Mutating an antibody Fv against an Undibacterium response regulatory domain

The surface this antibody covers runs from exposed strands, across a helix bearing both hydrophobic and charged side chains, to part of a second helix. It belongs to a response regulatory domain-containing protein from Undibacterium. The heavy chain lies over the strands, the light chain reaches the second helix, and both meet the helix in between.

Target sequence: MGNTSTWIAVIDHDAATREALVTLLGTMEWKALSFSSGYLFIDSLRFTQPDCIILDLHMPYMSGFTIMSKLGQLAKKIPVIVLTRHELTEDFKQACLSSAVAILQKPIDEQALNTAIKKALNKKLASFSASRLAI

Starting Fv: VH: EVKLVESGGGLVKLGGSLKLSCAASGFTSDGDVDSWVRQTPEKRLELVAAINKLTGKTYYPDTVKGLFTISRDNAKNTLYLQMSRLKSEDTALYYCTRIQYTTPDSSLKEYWGQGTSVTVSS VL: DIVLTQSTSSLSASLGDRVTITCRASQDIKKFLSWYQQRPDGTVKLLIYYTDQLASGVPSRFSGSGSGTDYSLTITNLEQEDIATYFCQQGFKRPSLTFGGGTKLEIK

The predicted pose of the binder on its target:
């Protein structure tokens, strides 16, 4: 009845990156669903919620910042891992870290990704325990 | 050709039960979200159940929570709606729907069946 | 708790016309609004999601706009197959996915 299975949303406009990430997550035994745009991901929230979001920051049309803002409007407390090709200035890091649990630079290091996912999922568990809730 | 076909509708007495089925054919992959939407005689549309394929998590509006149960048989590619303690306001045409978010062309695809009629008589 | 009102229940227009169908929400729905087409034979099709994003296979003569509480669907160059009832749907808040009452479009 209440089915809780950990799954990860991957949001990236680049098809090769999406496919590579979903495959990599599969080898780590994580369930993943990929989205080619922020619009598709946001629409999916009508029915379900991922346990963690891996989000390309620089997408056409709806940016990663806009997606994080929409999650706030929906009161969704889903940990976000940001991916970027950009060099990280301190101002940029501060903007991302107000909303994300980790920032990873492309190309993605497998160990860094796994560490970020474990951090994100542990943060969700700690937040859930602290707020104590019926779900 | 992709197709959703509902069945199992009919006439049922107040307080009765009925199980609807939706057979999916022609799809190369499962839906990401499957649902049941009903249209009342007044032509109003209402979502009555949804299920996430990946997690099995379900959603029900308050009007049918505890009365309707959505389930899915992935091996048969069939979606079900178990309805119980039926009331006159449950009289409607029941559509099944399938939403695919992870398509190769990066477009949202949503499919609807033709519906199966349920009439609850006093 | 969010009510969607389509104030026009029926409208008529000529082939080739441009028509606009409106939908008003009882509160700000942050652009989480979809449009559906139901043809007279009962066939239902998603046209637009998230205010202005076209669903797969929907012709570009359909478009959506709006924000806050006020949204619209615009159809240009009306064709015979556009005879249908059009429903808006919100996806912002639970109990979510409420629909408007529909607007029936007829071609003169």
């Amino acid at each position: 009845m209440g089915n809780t299975s950990t799954w990860i949303a991957v949001i990236d406009h680049d098809a090769a990156t999406r496919e590579a990430l979903v495959t990599l997550l599969g080898t780590m035994e994580w369930k993943a669903l990929s989205f080619s745009s922020g619009y598709l991901f946001i629409d999916s929230l009508r029915f379900t919620q991922p346990d963690c979001i891996i989000l390309d920051l620089h997408m056409p049309y709806m940016s990663g910042f806009t997606i994080m803002s929409k999650l706030g409007q929906l009161a969704k407390k889903i940990p976000v891992i940001v991916l970027t090709r950009h060099e990280l200035t301190e101002d940029f890091k501060q903007a991302c870290l107000s909303s994300a649990v980790a920032i990873l630079q492309k190309p993605i290091d497998e160990q860094a990704l796994n560490t970020a996912i474990k951090k994100a999922l542990n943060k969700k568990l700690a937040s859930f325990s602290a707020s104590r809730l019926a779900i | 050709e992709v197709k959703l076909v509902e069945s199992g509708g009919g006439l049922v007495k107040l307080g009765g039960s009925l199980k609807l089925s939706c057979a999916a054919s022609g799809f190369t992959s499962d839906g990401d979200v499957d649902s049941w939407v009903r249209q009342t005689p007044e032509k109003r549309l209402e979502l009555v159940a949804a299920i996430n394929k990946l997690t099995g998590k379900t959603y029900y509006p308050d009007t049918v929570k505890g009365l309707f149960t959505i389930s899915r048989d992935n091996a048969k590619n069939t979606l079900y709606l178990q309805m119980s303690r039926l009331k006159s306001e449950d009289t409607a045409l029941y559509y099944c729907t399938r939403i695919q978010y992870t398509t190769p062309d990066s477009s949202l695809k949503e499919y609807w069946g033709q519906g199966t009629s349920v009439t609850v008589s006093s | 708790d969010i009510v969607l009102t389509q104030s026009t229940s029926s409208l008529s227009a000529s082939l080739g016309d441009r028509v606009t169908i409106t939908c008003r929400a009882s509160q700000d729905i942050k652009k989480f609004l979809s449009w559906y087409q139901q043809r007279p034979d009962g066939t239902v099709k998603l046209l637009i999601y998230y205010t202005d994003q076209l669903a797969s296979g929907v012709p570009s003569r359909f478009s959506g706009s709006g924000s806050g509480t006020d949204y619209s669907l615009t159809i240009t160059n009306l064709e015979q197959e556009d005879i249908a009832t059009y429903f808006c749907q919100q996806g912002f808040k639970r109990p979510s996915l409420t629909f408007g009452g529909g607007t029936k479009l007829e071609i003169k």

All structures and binding effects here are computed, not measured, and may be mistaken. Antibody residues carry the prefix H: or L:, target residues carry none, and numbering is sequential along each chain rather than by an antibody scheme. Each mutant is made from, and compared with, the best design so far, called the parent.

The first mutant is H:D32P, in CDR-H1, where the aspartate rests against the target's strand residue L33. Predicted binding is essentially unchanged, and the starting Fv stays the parent. Proline also touches L33, which suggests that this contact needs no charge. Nearby, the H:L54 backbone gains a hydrogen bond to K31, while H:A50 leaves F47 and H:N52 leaves T48.

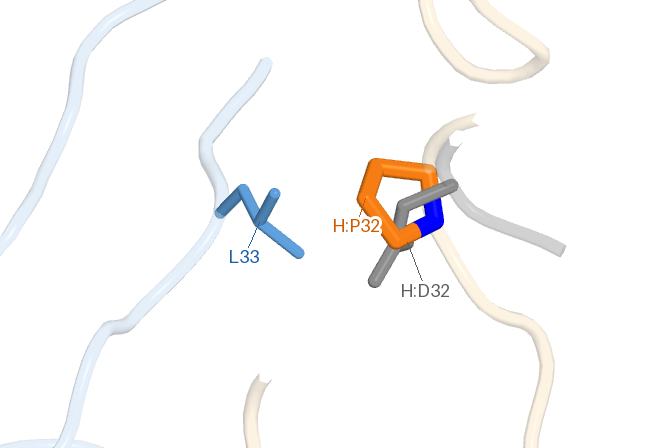
H:D32P beside L33, with the old side chain in gray, the new one in orange and target residues in blue. In every panel, a dashed line is a polar contact in that particular model; some don't hold up in repeat predictions, and the text doesn't count them.

H:L108F enlarges a CDR-H3 leucine that lies against L40 on the central helix. Predicted affinity is far lower. The mutant has no reliably modelled binding arrangement, so there are no new contacts to inspect. The ring may be hard to accommodate in these surroundings, but that is a guess.

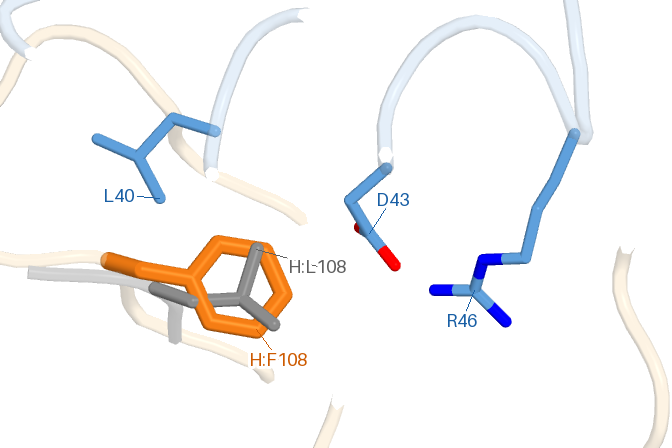
H:L108F with target residues L40, D43 and R46.

H:Y101M replaces a CDR-H3 tyrosine that touches F35, L40, D43 and S44 and forms a hydrogen bond to D43. The mutation is predicted to impair binding severely, and the Fv cannot be placed on the target with confidence. Methionine is hydrophobic but offers neither a flat ring nor a hydroxyl, and either omission could matter.

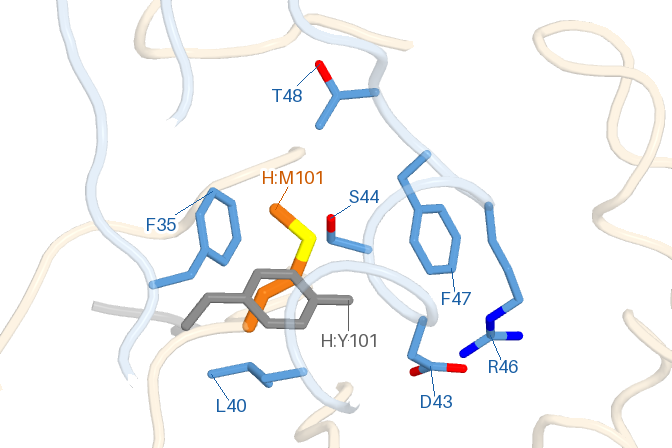
H:Y101M among F35, L40, D43, S44, R46, F47 and T48.

H:N52E+H:T102W changes a CDR-H2 asparagine that contacts T48 and a CDR-H3 threonine that contacts L33. This mutant is a poorer predicted binder and is set aside. The glutamate still meets T48, while the tryptophan only grazes L33 and S34. A new charge without an evident partner could be the cost, as could a large ring that finds little to lie on; the pair does not separate them.

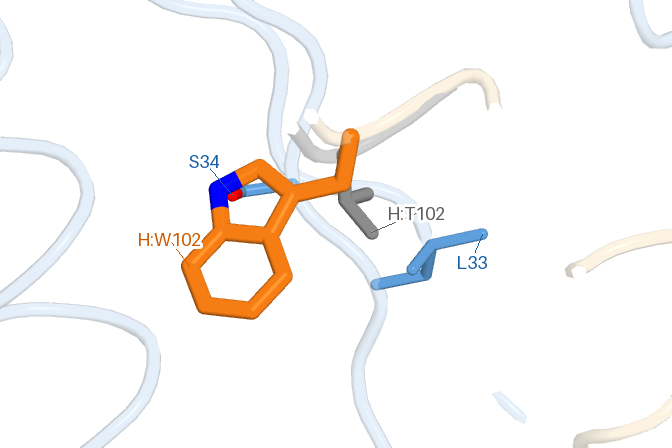
The H:T102W mutation next to L33 and S34.

In H:Y101F+L:K30F, the tyrosine loses the hydroxyl that can bond to D43, and a CDR-L1 lysine at the fringe of K70 and Q73 becomes aromatic. Predicted binding is reduced. H:F101 keeps F35 and S44 but no longer engages L40 or D43. L:F30 settles against Q73, and L:Y36 gains a hydrogen bond to R46. Losing the bond to D43 is a plausible cause, although the light-chain mutation may contribute.

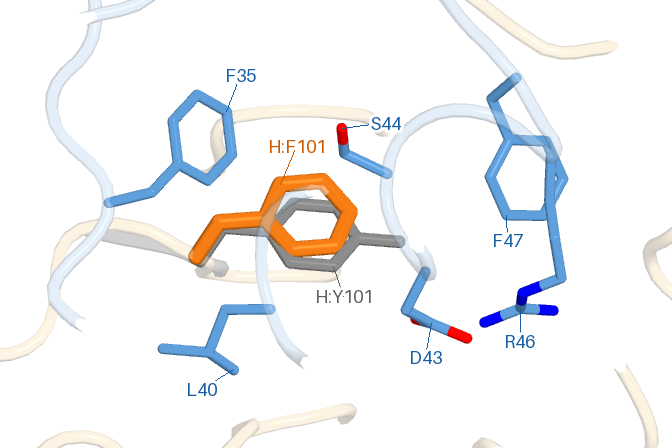
The H:Y101F mutation with F35, L40, D43, S44, R46 and F47.

H:S106I+L:F32K alters a CDR-H3 serine that hydrogen-bonds to S36 and a CDR-L1 phenylalanine that sits on I42 and L74. Predicted affinity drops sharply, and no dependable complex emerges. Isoleucine cannot make the serine's side-chain bond, and lysine brings a charge to a hydrophobic patch spanning both helices. Either mismatch could account for the result.

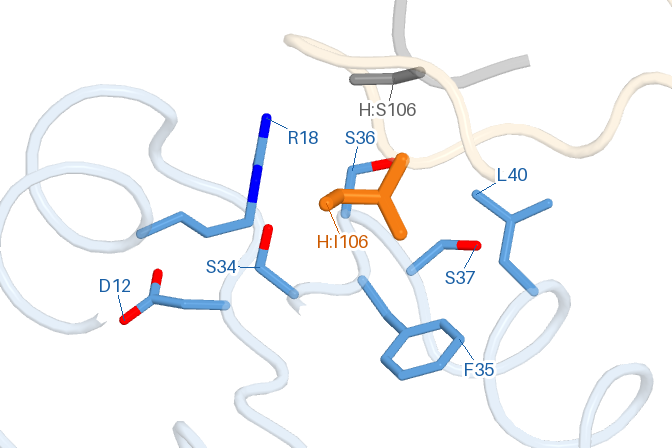
The H:S106I mutation, overlaid on the parent's pose, near D12, R18, S34, F35, S36, S37 and L40.

H:V33I adds one carbon to a CDR-H1 valine in contact with F47, at the end of the central helix. Predicted binding is improved, and this mutant becomes the parent. Isoleucine touches T48 as well as F47, probably filling the space there better while keeping valine's branched shape. Elsewhere, L:F32 picks up L45 and L:Y36 bonds to R46, whereas H:A50 and H:N52 lose their packing against F47 and T48, respectively.

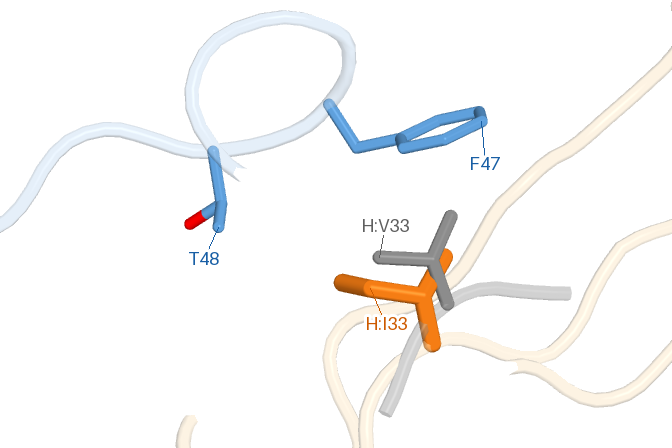
H:V33I alongside F47 and T48.

H:K53S shortens a CDR-H2 lysine that has no consistent contact with the target. Predicted affinity stays about level, so the lysine is retained. Serine makes no lasting contact either, as expected of a position away from the target surface. L:L97 gains contact with R46 and L:F32 loses L45, with no evident net effect.

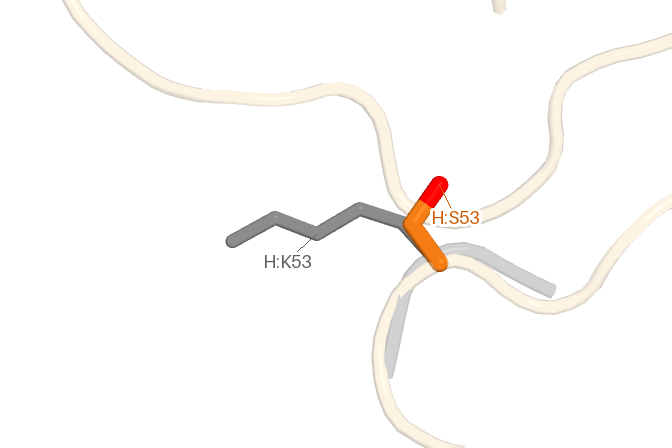
H:K53S, with no target residue close enough to be drawn.

H:Y59V+H:Y101A removes two tyrosines, one in CDR-H2 that brushes F47 and T48, and the one in CDR-H3 that spans F35, L40, D43 and S44. The result is a much poorer predicted binder, whose position on the target is uncertain. Alanine could replace little of the packing at H:101 and cannot bond to D43 through its side chain. That makes it the likelier culprit, though H:Y59V is not tested alone.

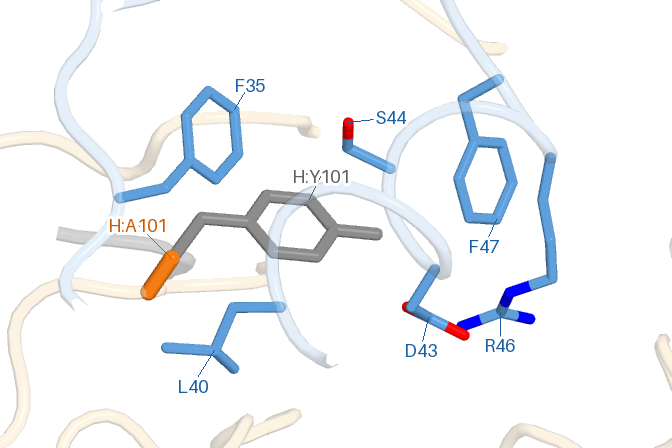
The H:Y101A mutation, overlaid on the parent's pose, with F35, L40, D43, S44, R46 and F47.

H:Y59Q+H:T102G changes the same lightly engaged CDR-H2 tyrosine, along with the threonine that in this parent hydrogen-bonds to the S34 backbone. The pair is predicted to improve binding, and both mutations join H:V33I in the new parent. H:Q59 forms a hydrogen bond to the F47 backbone, while H:G102 lies loosely near R18, S34, F35 and S36. L:R94 gains contact with T48, and L:L97 with R46. The amide may suit the exposed backbone at the helix end, and glycine may let CDR-H3 settle more easily, but neither can be credited separately.

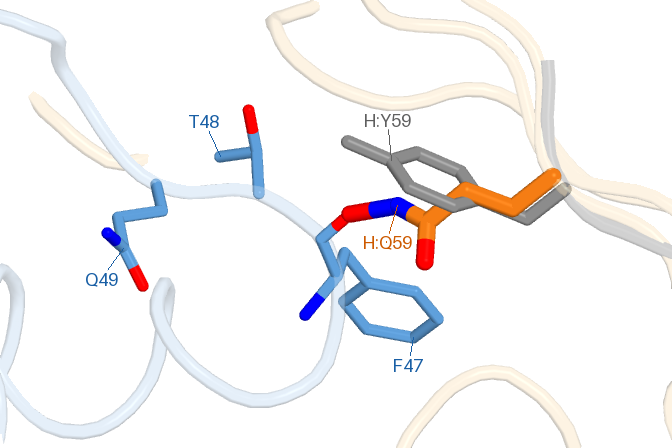
The H:Y59Q mutation beside F47, T48 and Q49.

H:N52F puts a ring in place of the CDR-H2 asparagine, which now hydrogen-bonds to T48. Predicted affinity is higher, and the mutation is carried forward. Phenylalanine reaches W7 and L33 while still touching T48. Covering these hydrophobic strand residues apparently outweighs the lost bond, a reading that also fits the earlier glutamate, which meets only T48. The H:D105 backbone gains a hydrogen bond to S36, and H:K57 comes away from S5.

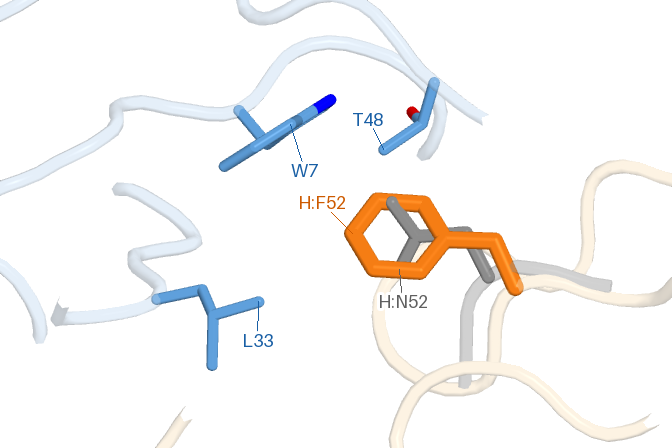
H:N52F with W7, L33 and T48.

H:T55I makes a CDR-H2 threonine that lies on S5 and W7 more hydrophobic. Predicted binding is about the same, and the parent stands. Isoleucine meets the same residues, while L:R94 loses a hydrogen bond to the F47 backbone. At this edge of the site, extra hydrocarbon seems to find no further surface to cover.

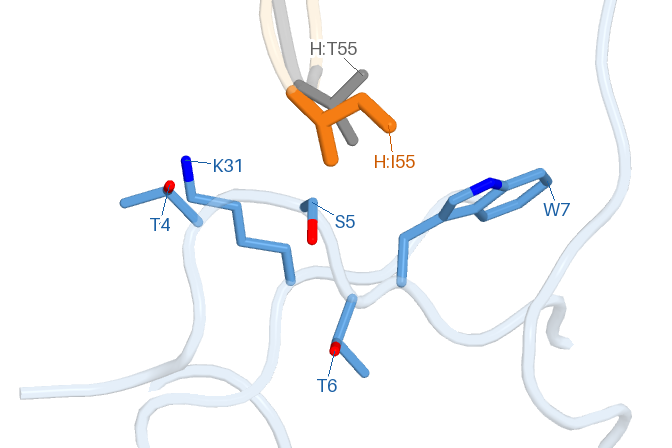
H:T55I near T4, S5, T6, W7 and K31.

H:Y101L substitutes a branched aliphatic side chain for the tyrosine, which in this parent touches L33 as well as F35, L40, D43 and S44. Predicted affinity is lower. Leucine holds on to L33, F35 and S44 but gives up L40 and D43, including the hydrogen bond. Bonds to S36 shift from H:D105 to H:T103 and H:S106, and both H:A50 and L:R94 lose interactions with F47. Hydrophobicity alone appears insufficient to replace the tyrosine.

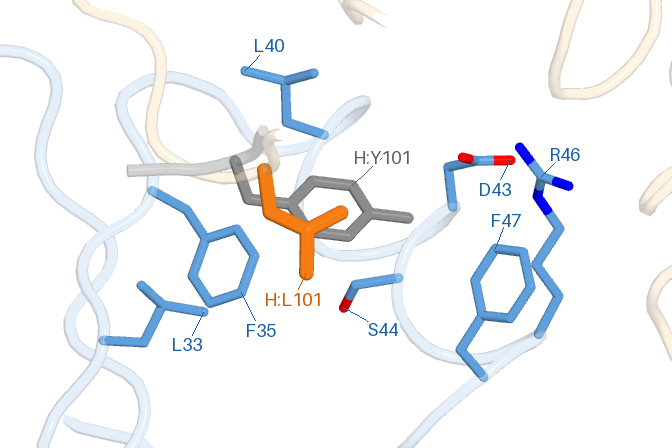
H:Y101L with L33, F35, L40, D43, S44, R46 and F47.

H:Y101S puts a small side chain with its own hydroxyl in place of that tyrosine and its bond to D43. This mutation is predicted to impair binding. Serine touches only F35. Its hydroxyl presumably sits too close to the backbone to reach D43, and there is no ring to cover the neighboring residues.

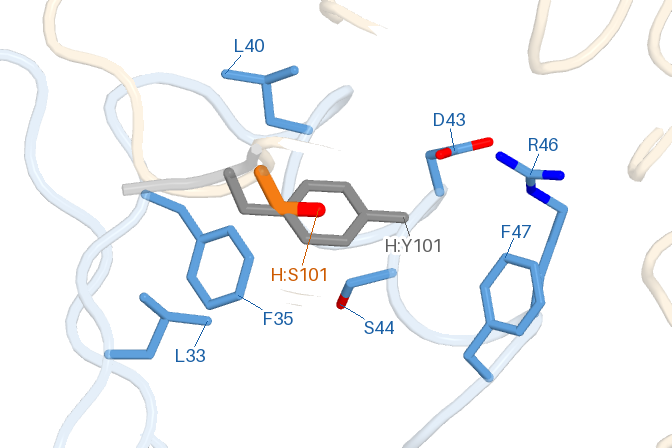
H:Y101S with L33, F35, L40, D43, S44, R46 and F47.

H:Y101L+H:L108F moves the aromatic ring between two CDR-H3 positions that both contact L40 in the parent. Predicted binding is reduced, and the parent is kept. H:L101 touches L33 and S44, H:F108 lies on L40, and several CDR-H1 and CDR-H2 contacts rearrange. A phenylalanine can therefore fit at H:108 in this setting, leaving its earlier, larger penalty unexplained by the contacts. It does not restore the bond to D43, which may be why it fails to compensate.

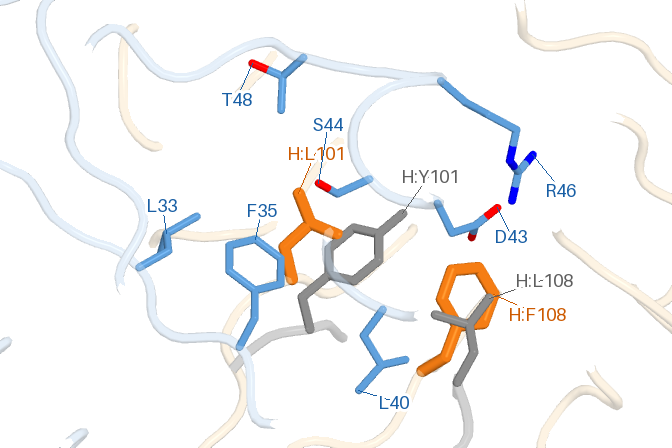
H:Y101L+H:L108F with L33, F35, L40, D43, S44, R46 and T48.

The best design overall is H:V33I+H:N52F+H:Y59Q+H:T102G, with the light chain unchanged. Its predicted affinity is far higher than that of the starting Fv, and its interface is modelled with confidence.

Final Fv: VH: EVKLVESGGGLVKLGGSLKLSCAASGFTSDGDIDSWVRQTPEKRLELVAAIFKLTGKTQYPDTVKGLFTISRDNAKNTLYLQMSRLKSEDTALYYCTRIQYGTPDSSLKEYWGQGTSVTVSS VL: DIVLTQSTSSLSASLGDRVTITCRASQDIKKFLSWYQQRPDGTVKLLIYYTDQLASGVPSRFSGSGSGTDYSLTITNLEQEDIATYFCQQGFKRPSLTFGGGTKLEIK

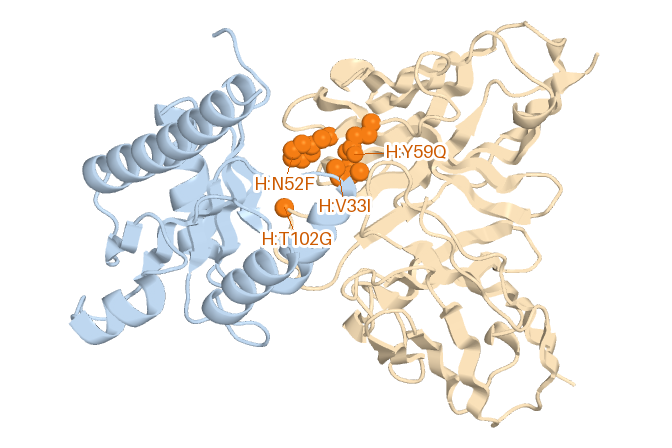
The whole final complex, with the target in pale blue, the Fv in pale orange and side chains that differ from the start as orange spheres.

Against this target, the predictions favor a tyrosine at H:101, its ring bridging the L33 and F35 strand to the central helix and its hydroxyl bonding to D43. Every mutant that replaces it is a poorer predicted binder. They also favor isoleucine at H:33 against F47 and phenylalanine at H:52 over W7, L33 and T48. Glutamine at H:59, bonded to the F47 backbone, and glycine at H:102 are supported as a pair.

The rest of the modelled interface argues for keeping leucine at H:108 on L40 and an aromatic at L:32 on I42, L45 and L74. L:Y49 and L:Y50 cover Y39, and R46 has polar partners in H:E110 and L:Q89, though none of these antibody positions is tested. The predictions discourage a ring at H:108 and, on evidence from double mutants only, a charge at H:52 or L:32, bulk at H:102 and a hydrophobic side chain at H:106. The substitutions tried at H:32, H:53 and H:55 bring no clear change in predicted binding.